# Nanobody variants against PTPN20

The target is human tyrosine-protein phosphatase non-receptor type 20 (PTPN20).

Target sequence: IMQEFMALELKNLPGEFNSGNQPSNREKNRYRDILPYDSTRVPLGKSKDYINASYIRIVNCGEEYFYIATQGPLLSTIDDFWQMVLENNSNVIAMITREIEGGIIKCYHYWPISLKKPLELKHFRVFLENYQILQYFIIRMFQVVEKSTGTSHSVKQLQFTKWPDHGTPASADSFIKYIRYARKSHLTGPMVVHCSAGIGRTGVFLCVDVVFCAIVKNCSFNIMDIVAQMREQRSGMVQTKEQYHFCYDIVLEV

Starting nanobody, numbered sequentially along the chain: QVQLQESGGGLVQPGGSLRLSCAASGFTFSSYFMSWVRQAPGEGREWVSGISSSGGSTSYADSVKGRFTIARDNVKNTLYLLMDSLKSDDTAVYYCAKEARWTNYDLPQFFDSWGQGTQVTVSS

Predicted structure:
Amino acid sequence: IMQEFMALELKNLPGEFNSGNQPSNREKNRYRDILPYDSTRVPLGKSKDYINASYIRIVNCGEEYFYIATQGPLLSTIDDFWQMVLENNSNVIAMITREIEGGIIKCYHYWPISLKKPLELKHFRVFLENYQILQYFIIRMFQVVEKSTGTSHSVKQLQFTKWPDHGTPASADSFIKYIRYARKSHLTGPMVVHCSAGIGRTGVFLCVDVVFCAIVKNCSFNIMDIVAQMREQRSGMVQTKEQYHFCYDIVLEV
Amino acid sequence: QVQLQESGGGLVQPGGSLRLSCAASGFTFSSYFMSWVRQAPGEGREWVSGISSSGGSTSYADSVKGRFTIARDNVKNTLYLLMDSLKSDDTAVYYCAKEARWTNYDLPQFFDSWGQGTQVTVSS
């Protein structure tokens, strides 16, 4: 396991970060050194505008799994985030962080606070139609309406709330249930998956989701290969050796 | 047919105590994890506490930890919630919920049966 992670860390991957490094886009990045590759970044609108987000396609046993890996939205990028979700027809957002962890803002509260008042954005109105707070995660049902057209889209957000401030969850069971619920909730478009930076916990989610899908289909899988594919499309996916080991730990629980 | 009937709610002052009960029938009670779930007016549902089929493992939402105690009696087919140090934020309808059995391949339904609920009101 450790030798695999070190080999992944040493692999020299070609790729450019020109769009994320433009001065006009600096304020759109939560972390200055965690950027999408130009070749796989998610464009916004006809102008191909910038958001810190990457398309991820993972192939295993002839099956393709499609995601958007992204950072936790900033106050200044909330409109961009919802535009991305709508333009890609995504119906599931997996959020693998609390808004504040250890006193540090990890992700801005980009959704309506209550059932009573929608979130008013420049181009969108977001309604919280229902929510459930479960032991390990929160389910939120949104209706997102584009103001200019009246077009609406249903989105389910699944916020995992029990990732510890340091390390990985002691029990894999709660995270497995979360991932399986997210997969079962998926209907359209790529799953949008984020944590704070969109590479660590996000990478674990994608890896385990692909592995679980392979197990269900009675198909082979290779965790090192899956992580290697992700890293070609978004730099640094599965950020730490502990997170990499956790991917194996989760598989043993299944 | 599964039936869950909650009782023991009422009006109580802040700092007070209540004991909720849930009478279960129509299924093998001792074979299922059970939970209490609450819902305040105009809000979403919130899981409060859960207990394993044997009663050997219990869990609590952070908002109630140290104040609430879940228990079960598998002979009487009854689930309990002992609520101490009640706050105005605890005002809600409290539901007894039967956890669904699910496998790796089933659609995850966390709860497949619910009671009618019992109102708990903590006056401020």

However plausible, the structures and binding effects described here are predictions, not measurements.

## 1. p.Phe33Leu

Problem: Is p.Phe33Leu, in the binder's CDR1, predicted to be neutral for binding?

Solution: No, it is predicted to be highly detrimental. Phe33 has no stable contact with the target, yet with leucine the binder cannot be placed reliably. The aromatic ring may support the shape of the binding loops. The starting design stays.

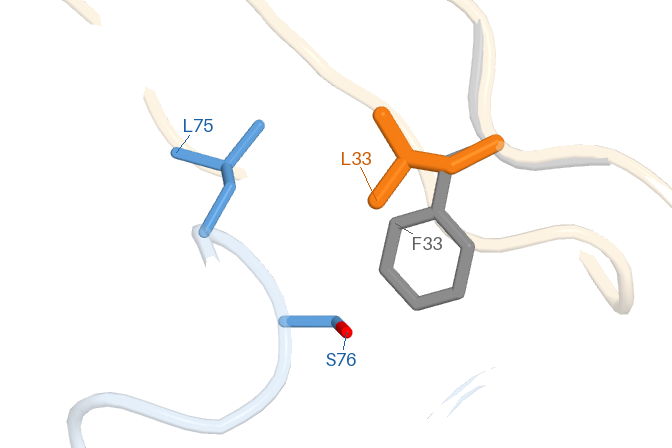
Binder p.Phe33Leu, with the old side chain in gray, the new in orange, and target Leu75 and Ser76 in blue. Dashes in these pictures mark polar contacts in a single prediction; the text goes by what most predictions agree on, which may be fewer bonds.

## 2. p.Asp106Ala

Problem: Is the CDR3 variant p.Asp106Ala modelled as a stronger or weaker binder than the starting design?

Solution: A far weaker one. Asp106 holds no target residue steadily, but the alanine variant finds no convincing binding position. The contacts do not explain this, though the carboxylate might help organize CDR3. Asp106 stays.

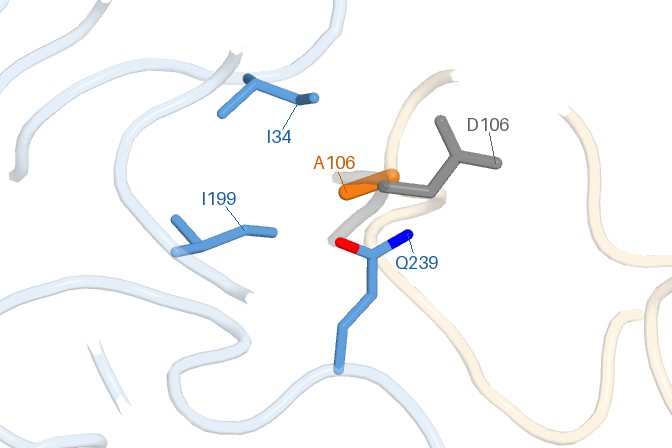
Binder p.Asp106Ala, with target Ile34, Ile199 and Gln239.

## 3. p.Leu107Tyr

Problem: Which is expected to bind more tightly, the CDR3 variant p.Leu107Tyr or the starting design?

Solution: Probably the starting design, which is kept. Leu107 rests against the target's helical Lys184, whereas tyrosine finds no lasting partner and the binder shifts. Binder Tyr105 gains packing with target Ile176, Arg180 and Phe212, but binder Asp62, Trp102 and Phe110 lose target Lys162, Lys177 and Leu134, respectively. The ring may be too bulky here.

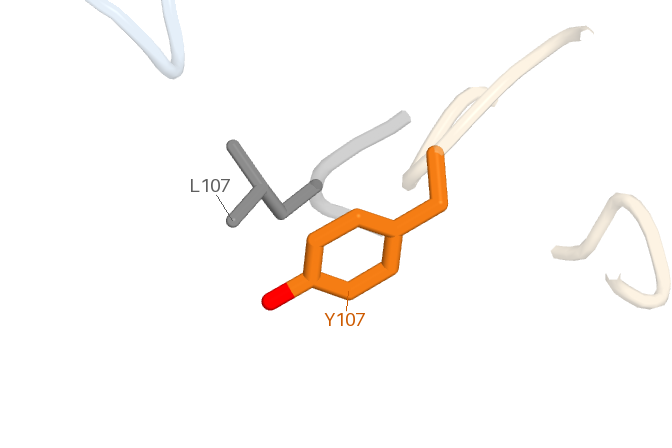
Binder p.Leu107Tyr, with no target residue near enough to draw.

## 4. p.Phe33Tyr

Problem: Is p.Phe33Tyr, in CDR1, predicted to strengthen or weaken binding?

Solution: To strengthen it, making this the best design so far. Neither ring contacts the target steadily, and binder Asp62 and Leu107 lose target Lys162 and Lys184, so the contacts leave the gain unexplained. Unlike leucine, tyrosine preserves the aromatic ring, which may matter, and it adds a hydroxyl capable of hydrogen bonding.

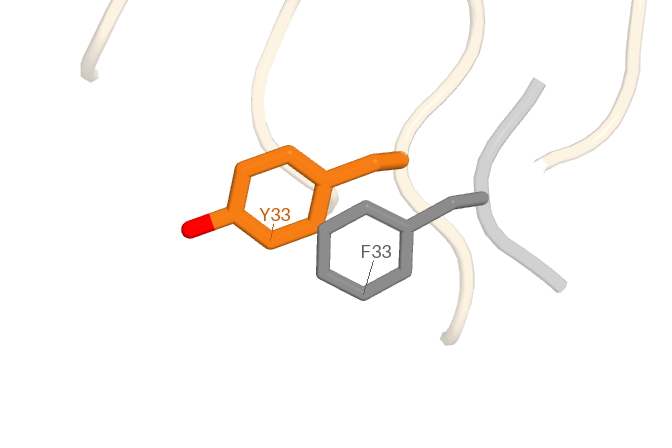
Binder p.Phe33Tyr, with no target residue in drawing range.

## 5. p.Gln109Asn

Problem: Does the CDR3 variant p.Gln109Asn show enhanced predicted affinity over the best design so far?

Solution: No, comparable. Neither amide engages the target consistently, which may be why shortening the side chain matters little. Binder Tyr105 gains a hydrogen bond to target Asp173, and binder Asp106 gains polar contacts with target Arg180 and Lys184, without net benefit. The substitution is not kept.

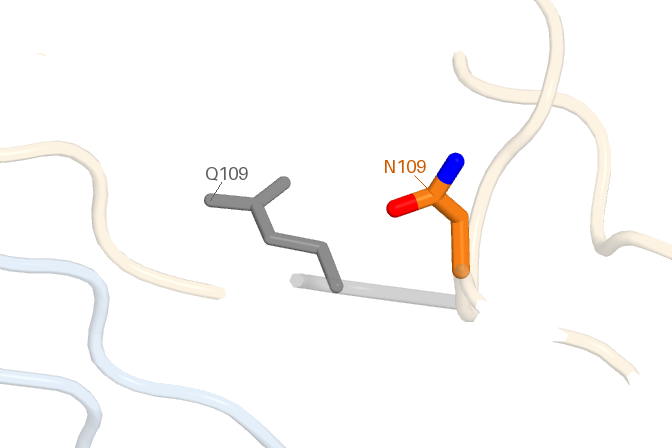
Binder p.Gln109Asn, with no target residue close enough to show.

## 6. p.Trp102Asp

Problem: Is computed binding increased, decreased or unchanged by p.Trp102Asp in CDR3?

Solution: Decreased. Trp102 lies against the target's helical Lys177, while aspartate makes no steady contact despite its complementary charge. Binder Phe110 also loses target Phe137, and new contacts elsewhere do not compensate. A broad ring seems to suit the lysine's hydrocarbon stem better than a short acid does. Trp102 stays.

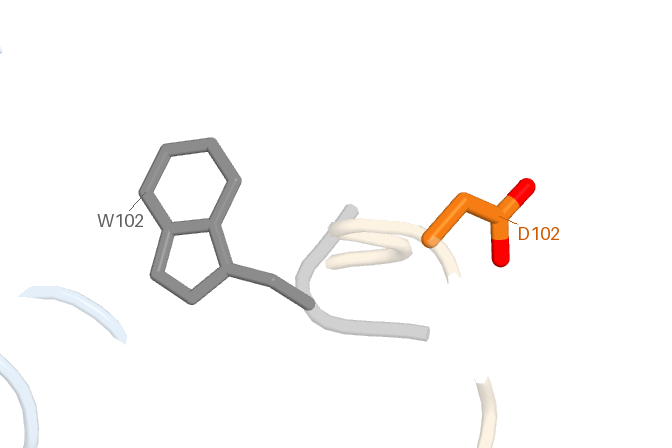
Binder p.Trp102Asp, with no target residue near enough to appear.

## 7. p.Gln109Asp

Problem: Is p.Gln109Asp, in CDR3, a neutral change for predicted binding?

Solution: Yes, about neutral. Unlike glutamine, aspartate forms a salt bridge with target Lys184. Binder Tyr33, Asn104 and Leu107 also gain contacts, but binder Trp102 leaves target Lys177. These changes may cancel, and exposed salt bridges often yield little because both charges must shed water. The variant is set aside.

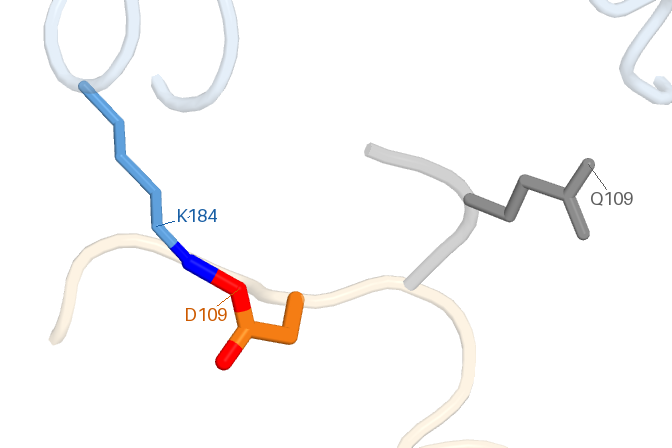
Binder p.Gln109Asp, with target Lys184.

## 8. p.Gln109Glu

Problem: Is the CDR3 variant p.Gln109Glu modelled as a stronger or weaker binder than the best design so far?

Solution: A stronger one, and it is carried forward. Neither residue has a persistent target contact, so no direct interaction accounts for the gain. Since asparagine and aspartate make little difference, the benefit may require both negative charge and a longer reach.

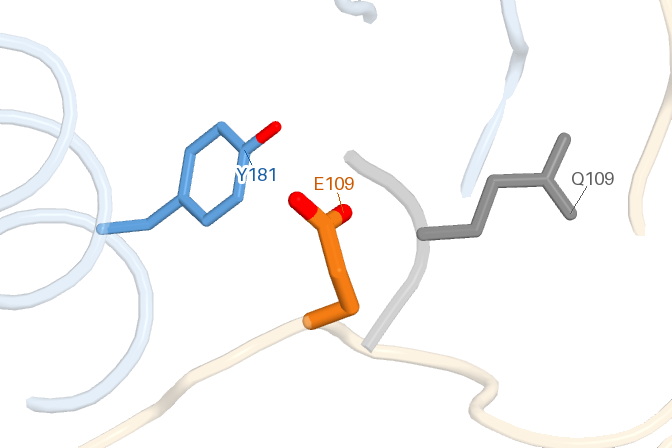
Binder p.Gln109Glu, with target Tyr181.

## 9. p.Phe110Gln

Problem: Which is expected to bind more tightly, the CDR3 variant p.Phe110Gln or the best design so far?

Solution: The best design so far, which stands. Phe110 nestles against target Leu134, Phe137 and Tyr181, whereas glutamine only grazes target Leu134 and Gln135. A polar amide appears ill suited to this hydrophobic patch, even though binder Asp106 and Leu107 gain contacts with target Lys184 and Lys177.

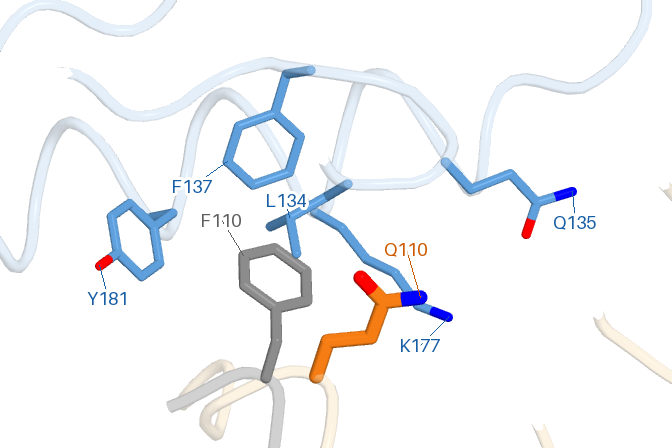
Binder p.Phe110Gln, with target Leu134, Gln135, Phe137, Lys177 and Tyr181.

## 10. p.Ser59Asp

Problem: Is p.Ser59Asp, in CDR2, predicted to strengthen or weaken binding?

Solution: To strengthen it, and Asp59 is adopted. Both serine and aspartate hydrogen-bond to Gln135 in a target loop, but a carboxylate may be the better acceptor for that amide. Binder Tyr33 also gains a hydrogen bond to the same glutamine, and binder Trp102 adds packing with target Ile176.

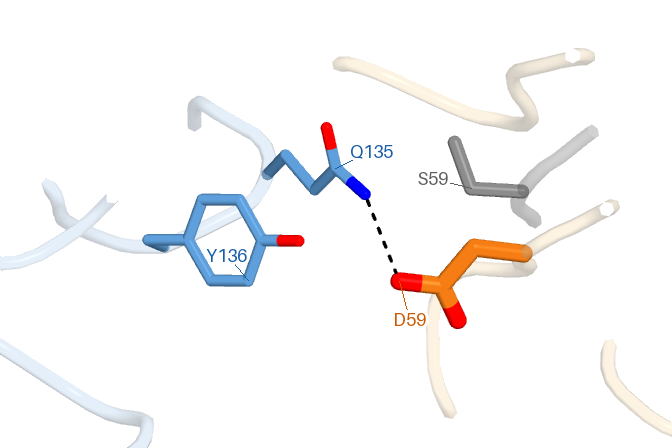
Binder p.Ser59Asp, with target Gln135 and Tyr136.

## 11. p.Glu109Asn

Problem: Does the CDR3 variant p.Glu109Asn show enhanced predicted affinity over the best design so far?

Solution: No, diminished. Glu109 brushes target Lys184, while asparagine has no regular partner. Binder Trp102 and Tyr105 lose some packing, although binder Asn104 and Leu107 gain contacts. The result again suggests that a long acidic side chain suits the lysine's neighborhood. Glu109 stays.

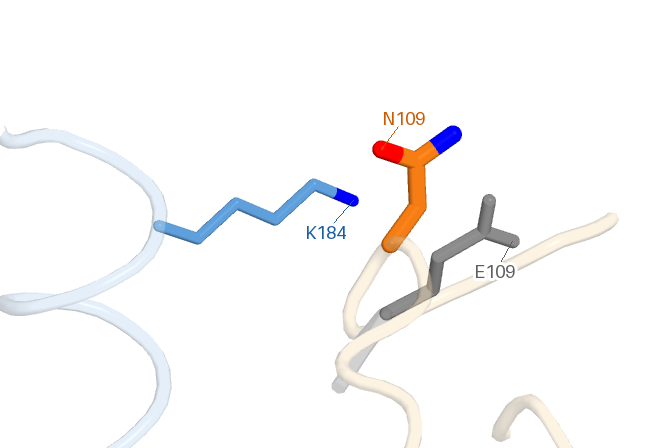
Binder p.Glu109Asn, with target Lys184.

## 12. p.Phe110Val

Problem: Is computed binding increased, decreased or unchanged by p.Phe110Val in CDR3?

Solution: Essentially unchanged. Valine retains target Leu134 and Phe137 but gives up target Tyr181. Binder Asp106 and Leu107 gain polar contacts with target Lys184, perhaps offsetting the lost packing. A ring therefore seems dispensable here, but valine is not adopted.

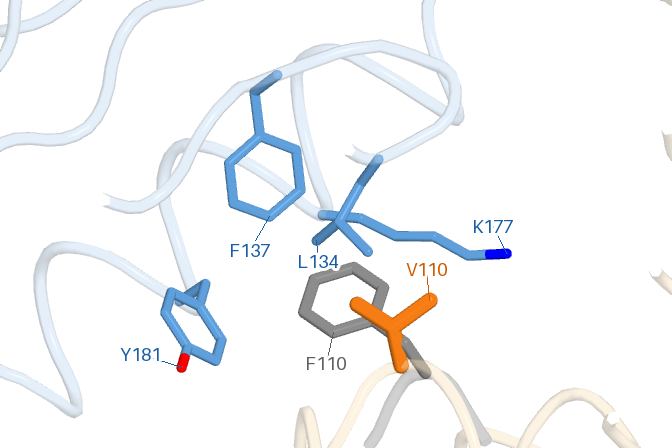
Binder p.Phe110Val, with target Leu134, Phe137, Lys177 and Tyr181.

## 13. p.Phe110Tyr

Problem: Is p.Phe110Tyr, in CDR3, neutral as far as predicted binding goes?

Solution: No, it is slightly beneficial and is carried forward. Tyrosine still covers target Leu134 and Phe137, though it lacks phenylalanine's contact with target Tyr181. The contacts do not explain the small gain, but the hydroxyl might suit the patch's more polar rim.

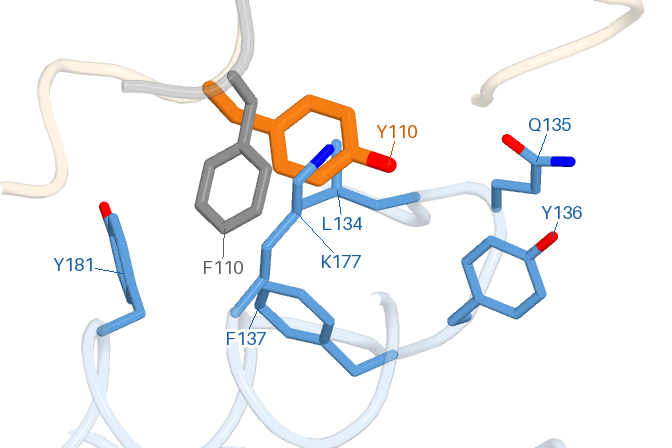
Binder p.Phe110Tyr, with target Leu134, Gln135, Tyr136, Phe137, Lys177 and Tyr181.

## 14. p.Tyr105Leu

Problem: Is the CDR3 variant p.Tyr105Leu modelled as a stronger or weaker binder than the best design so far?

Solution: Neither, as they look equivalent. Tyr105 lies against target Phe212, Ile215 and Val254. Leucine instead meets target Ile215 and Val216 and makes a backbone hydrogen bond to target Arg180, while binder Asn104 takes over target Val254. This nonpolar surface apparently accepts either side chain. Tyr105 stays.

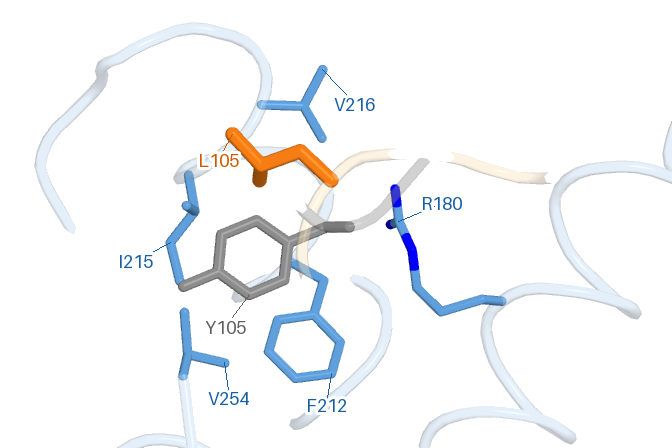
Binder p.Tyr105Leu, with target Arg180, Phe212, Ile215, Val216 and Val254.

## 15. p.Tyr110Leu

Problem: Which is expected to bind more tightly, the CDR3 variant p.Tyr110Leu or the best design so far?

Solution: The best design so far, so Tyr110 stays. Leucine keeps target Leu134 and Phe137 and adds Tyr181, but binder Tyr105 yields target Phe212 and Val254 to its polar neighbor Asn104. Because valine is tolerated at position 110, this rearrangement may matter more than the missing ring.

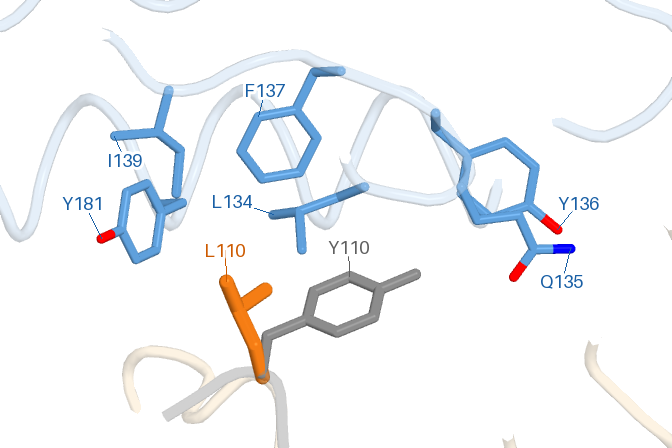
Binder p.Tyr110Leu, with target residues including Leu134, Phe137 and Tyr181.

## 16. p.Asn104Val

Problem: Is p.Asn104Val, in CDR3, predicted to strengthen or weaken binding?

Solution: To strengthen it, and Val104 is kept. Asn104 has no settled contact in the best design so far. Valine takes over target Phe212 and Val254 from binder Tyr105 and forms a backbone hydrogen bond to target Arg180. A nonpolar side chain plausibly suits this patch better than an amide. Binder Leu107, Pro108 and Tyr110 also gain contacts with the target's helical Lys184, Tyr181 and Lys177, respectively.

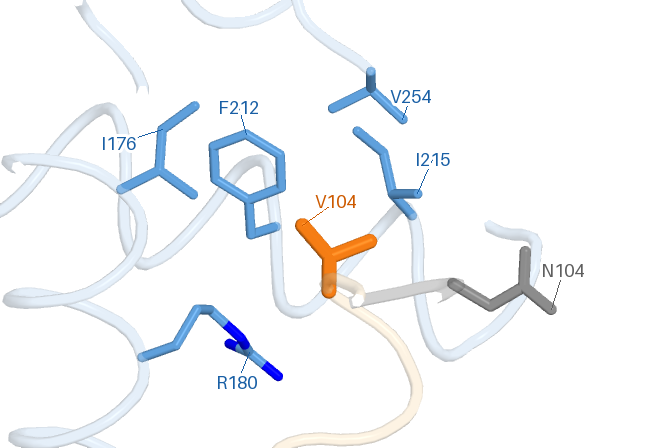
Binder p.Asn104Val, with target Ile176, Arg180, Phe212, Ile215 and Val254.

## 17. p.Pro108Leu

Problem: Does the CDR3 variant p.Pro108Leu show enhanced predicted affinity over the best design so far?

Solution: No, diminished. This position's backbone hydrogen bond moves from target Tyr181 to Lys184. Binder Leu107 loses its packing against that tyrosine, and binder Tyr110 its backbone hydrogen bond to it. Contacts gained elsewhere do not compensate, suggesting that proline's rigidity keeps the loop aligned with the helix. Pro108 stays.

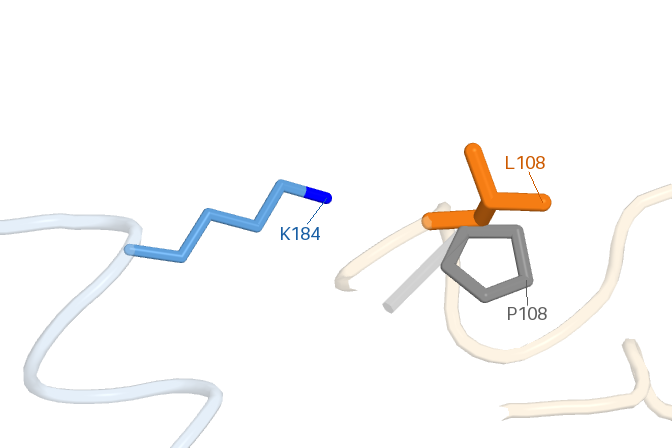
Binder p.Pro108Leu, with target Lys184.

## The resulting design

The best design overall is variant 16, combining p.Phe33Tyr, p.Ser59Asp, p.Asn104Val, p.Gln109Glu and p.Phe110Tyr. It is predicted to bind far better than the start, with a confidently modelled interface.

Final sequence: QVQLQESGGGLVQPGGSLRLSCAASGFTFSSYYMSWVRQAPGEGREWVSGISSSGGSTDYADSVKGRFTIARDNVKNTLYLLMDSLKSDDTAVYYCAKEARWTVYDLPEYFDSWGQGTQVTVSS

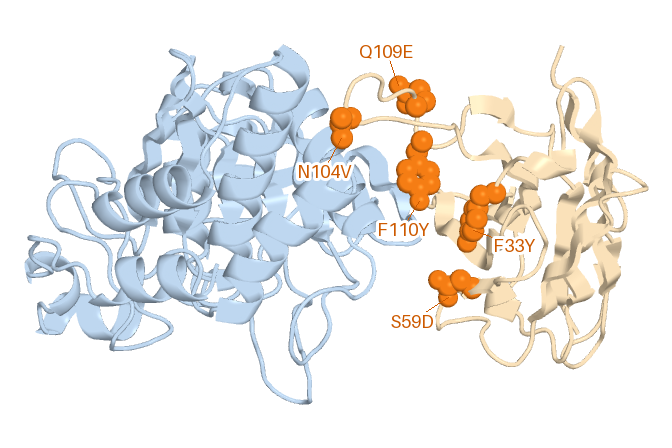
The final complex, with the target pale blue, the binder pale orange and the substituted side chains as orange spheres.

## What this target wants from a binder

The predictions favor a framework that pairs with a target strand: binder Arg45 and Trp47 bond backbone to backbone along target Tyr131 and Ile133, although no variant tests them. Nearby, target Gln135 takes hydrogen bonds from binder Tyr33 and Asp59.

In CDR3, they favor mostly nonpolar packing. The binder sets a large ring at 102 against target Ile176 and Lys177, valine at 104 against target Phe212 and Val254, and tyrosine or leucine at 105 against target Ile215. Binder Leu107 and Pro108 follow the helix around target Tyr181. At binder position 110, tyrosine narrowly leads for covering target Leu134 and Phe137, with phenylalanine and valine acceptable. Glutamate is preferred at 109, even without a steady contact.

The predictions argue against binder leucine at 33, 108 or 110, aspartate at 102, alanine at 106, glutamine at 110 and probably tyrosine at 107. They also counsel care with residues that seem idle, since the largest predicted losses come from replacing side chains with no stable hold on the target.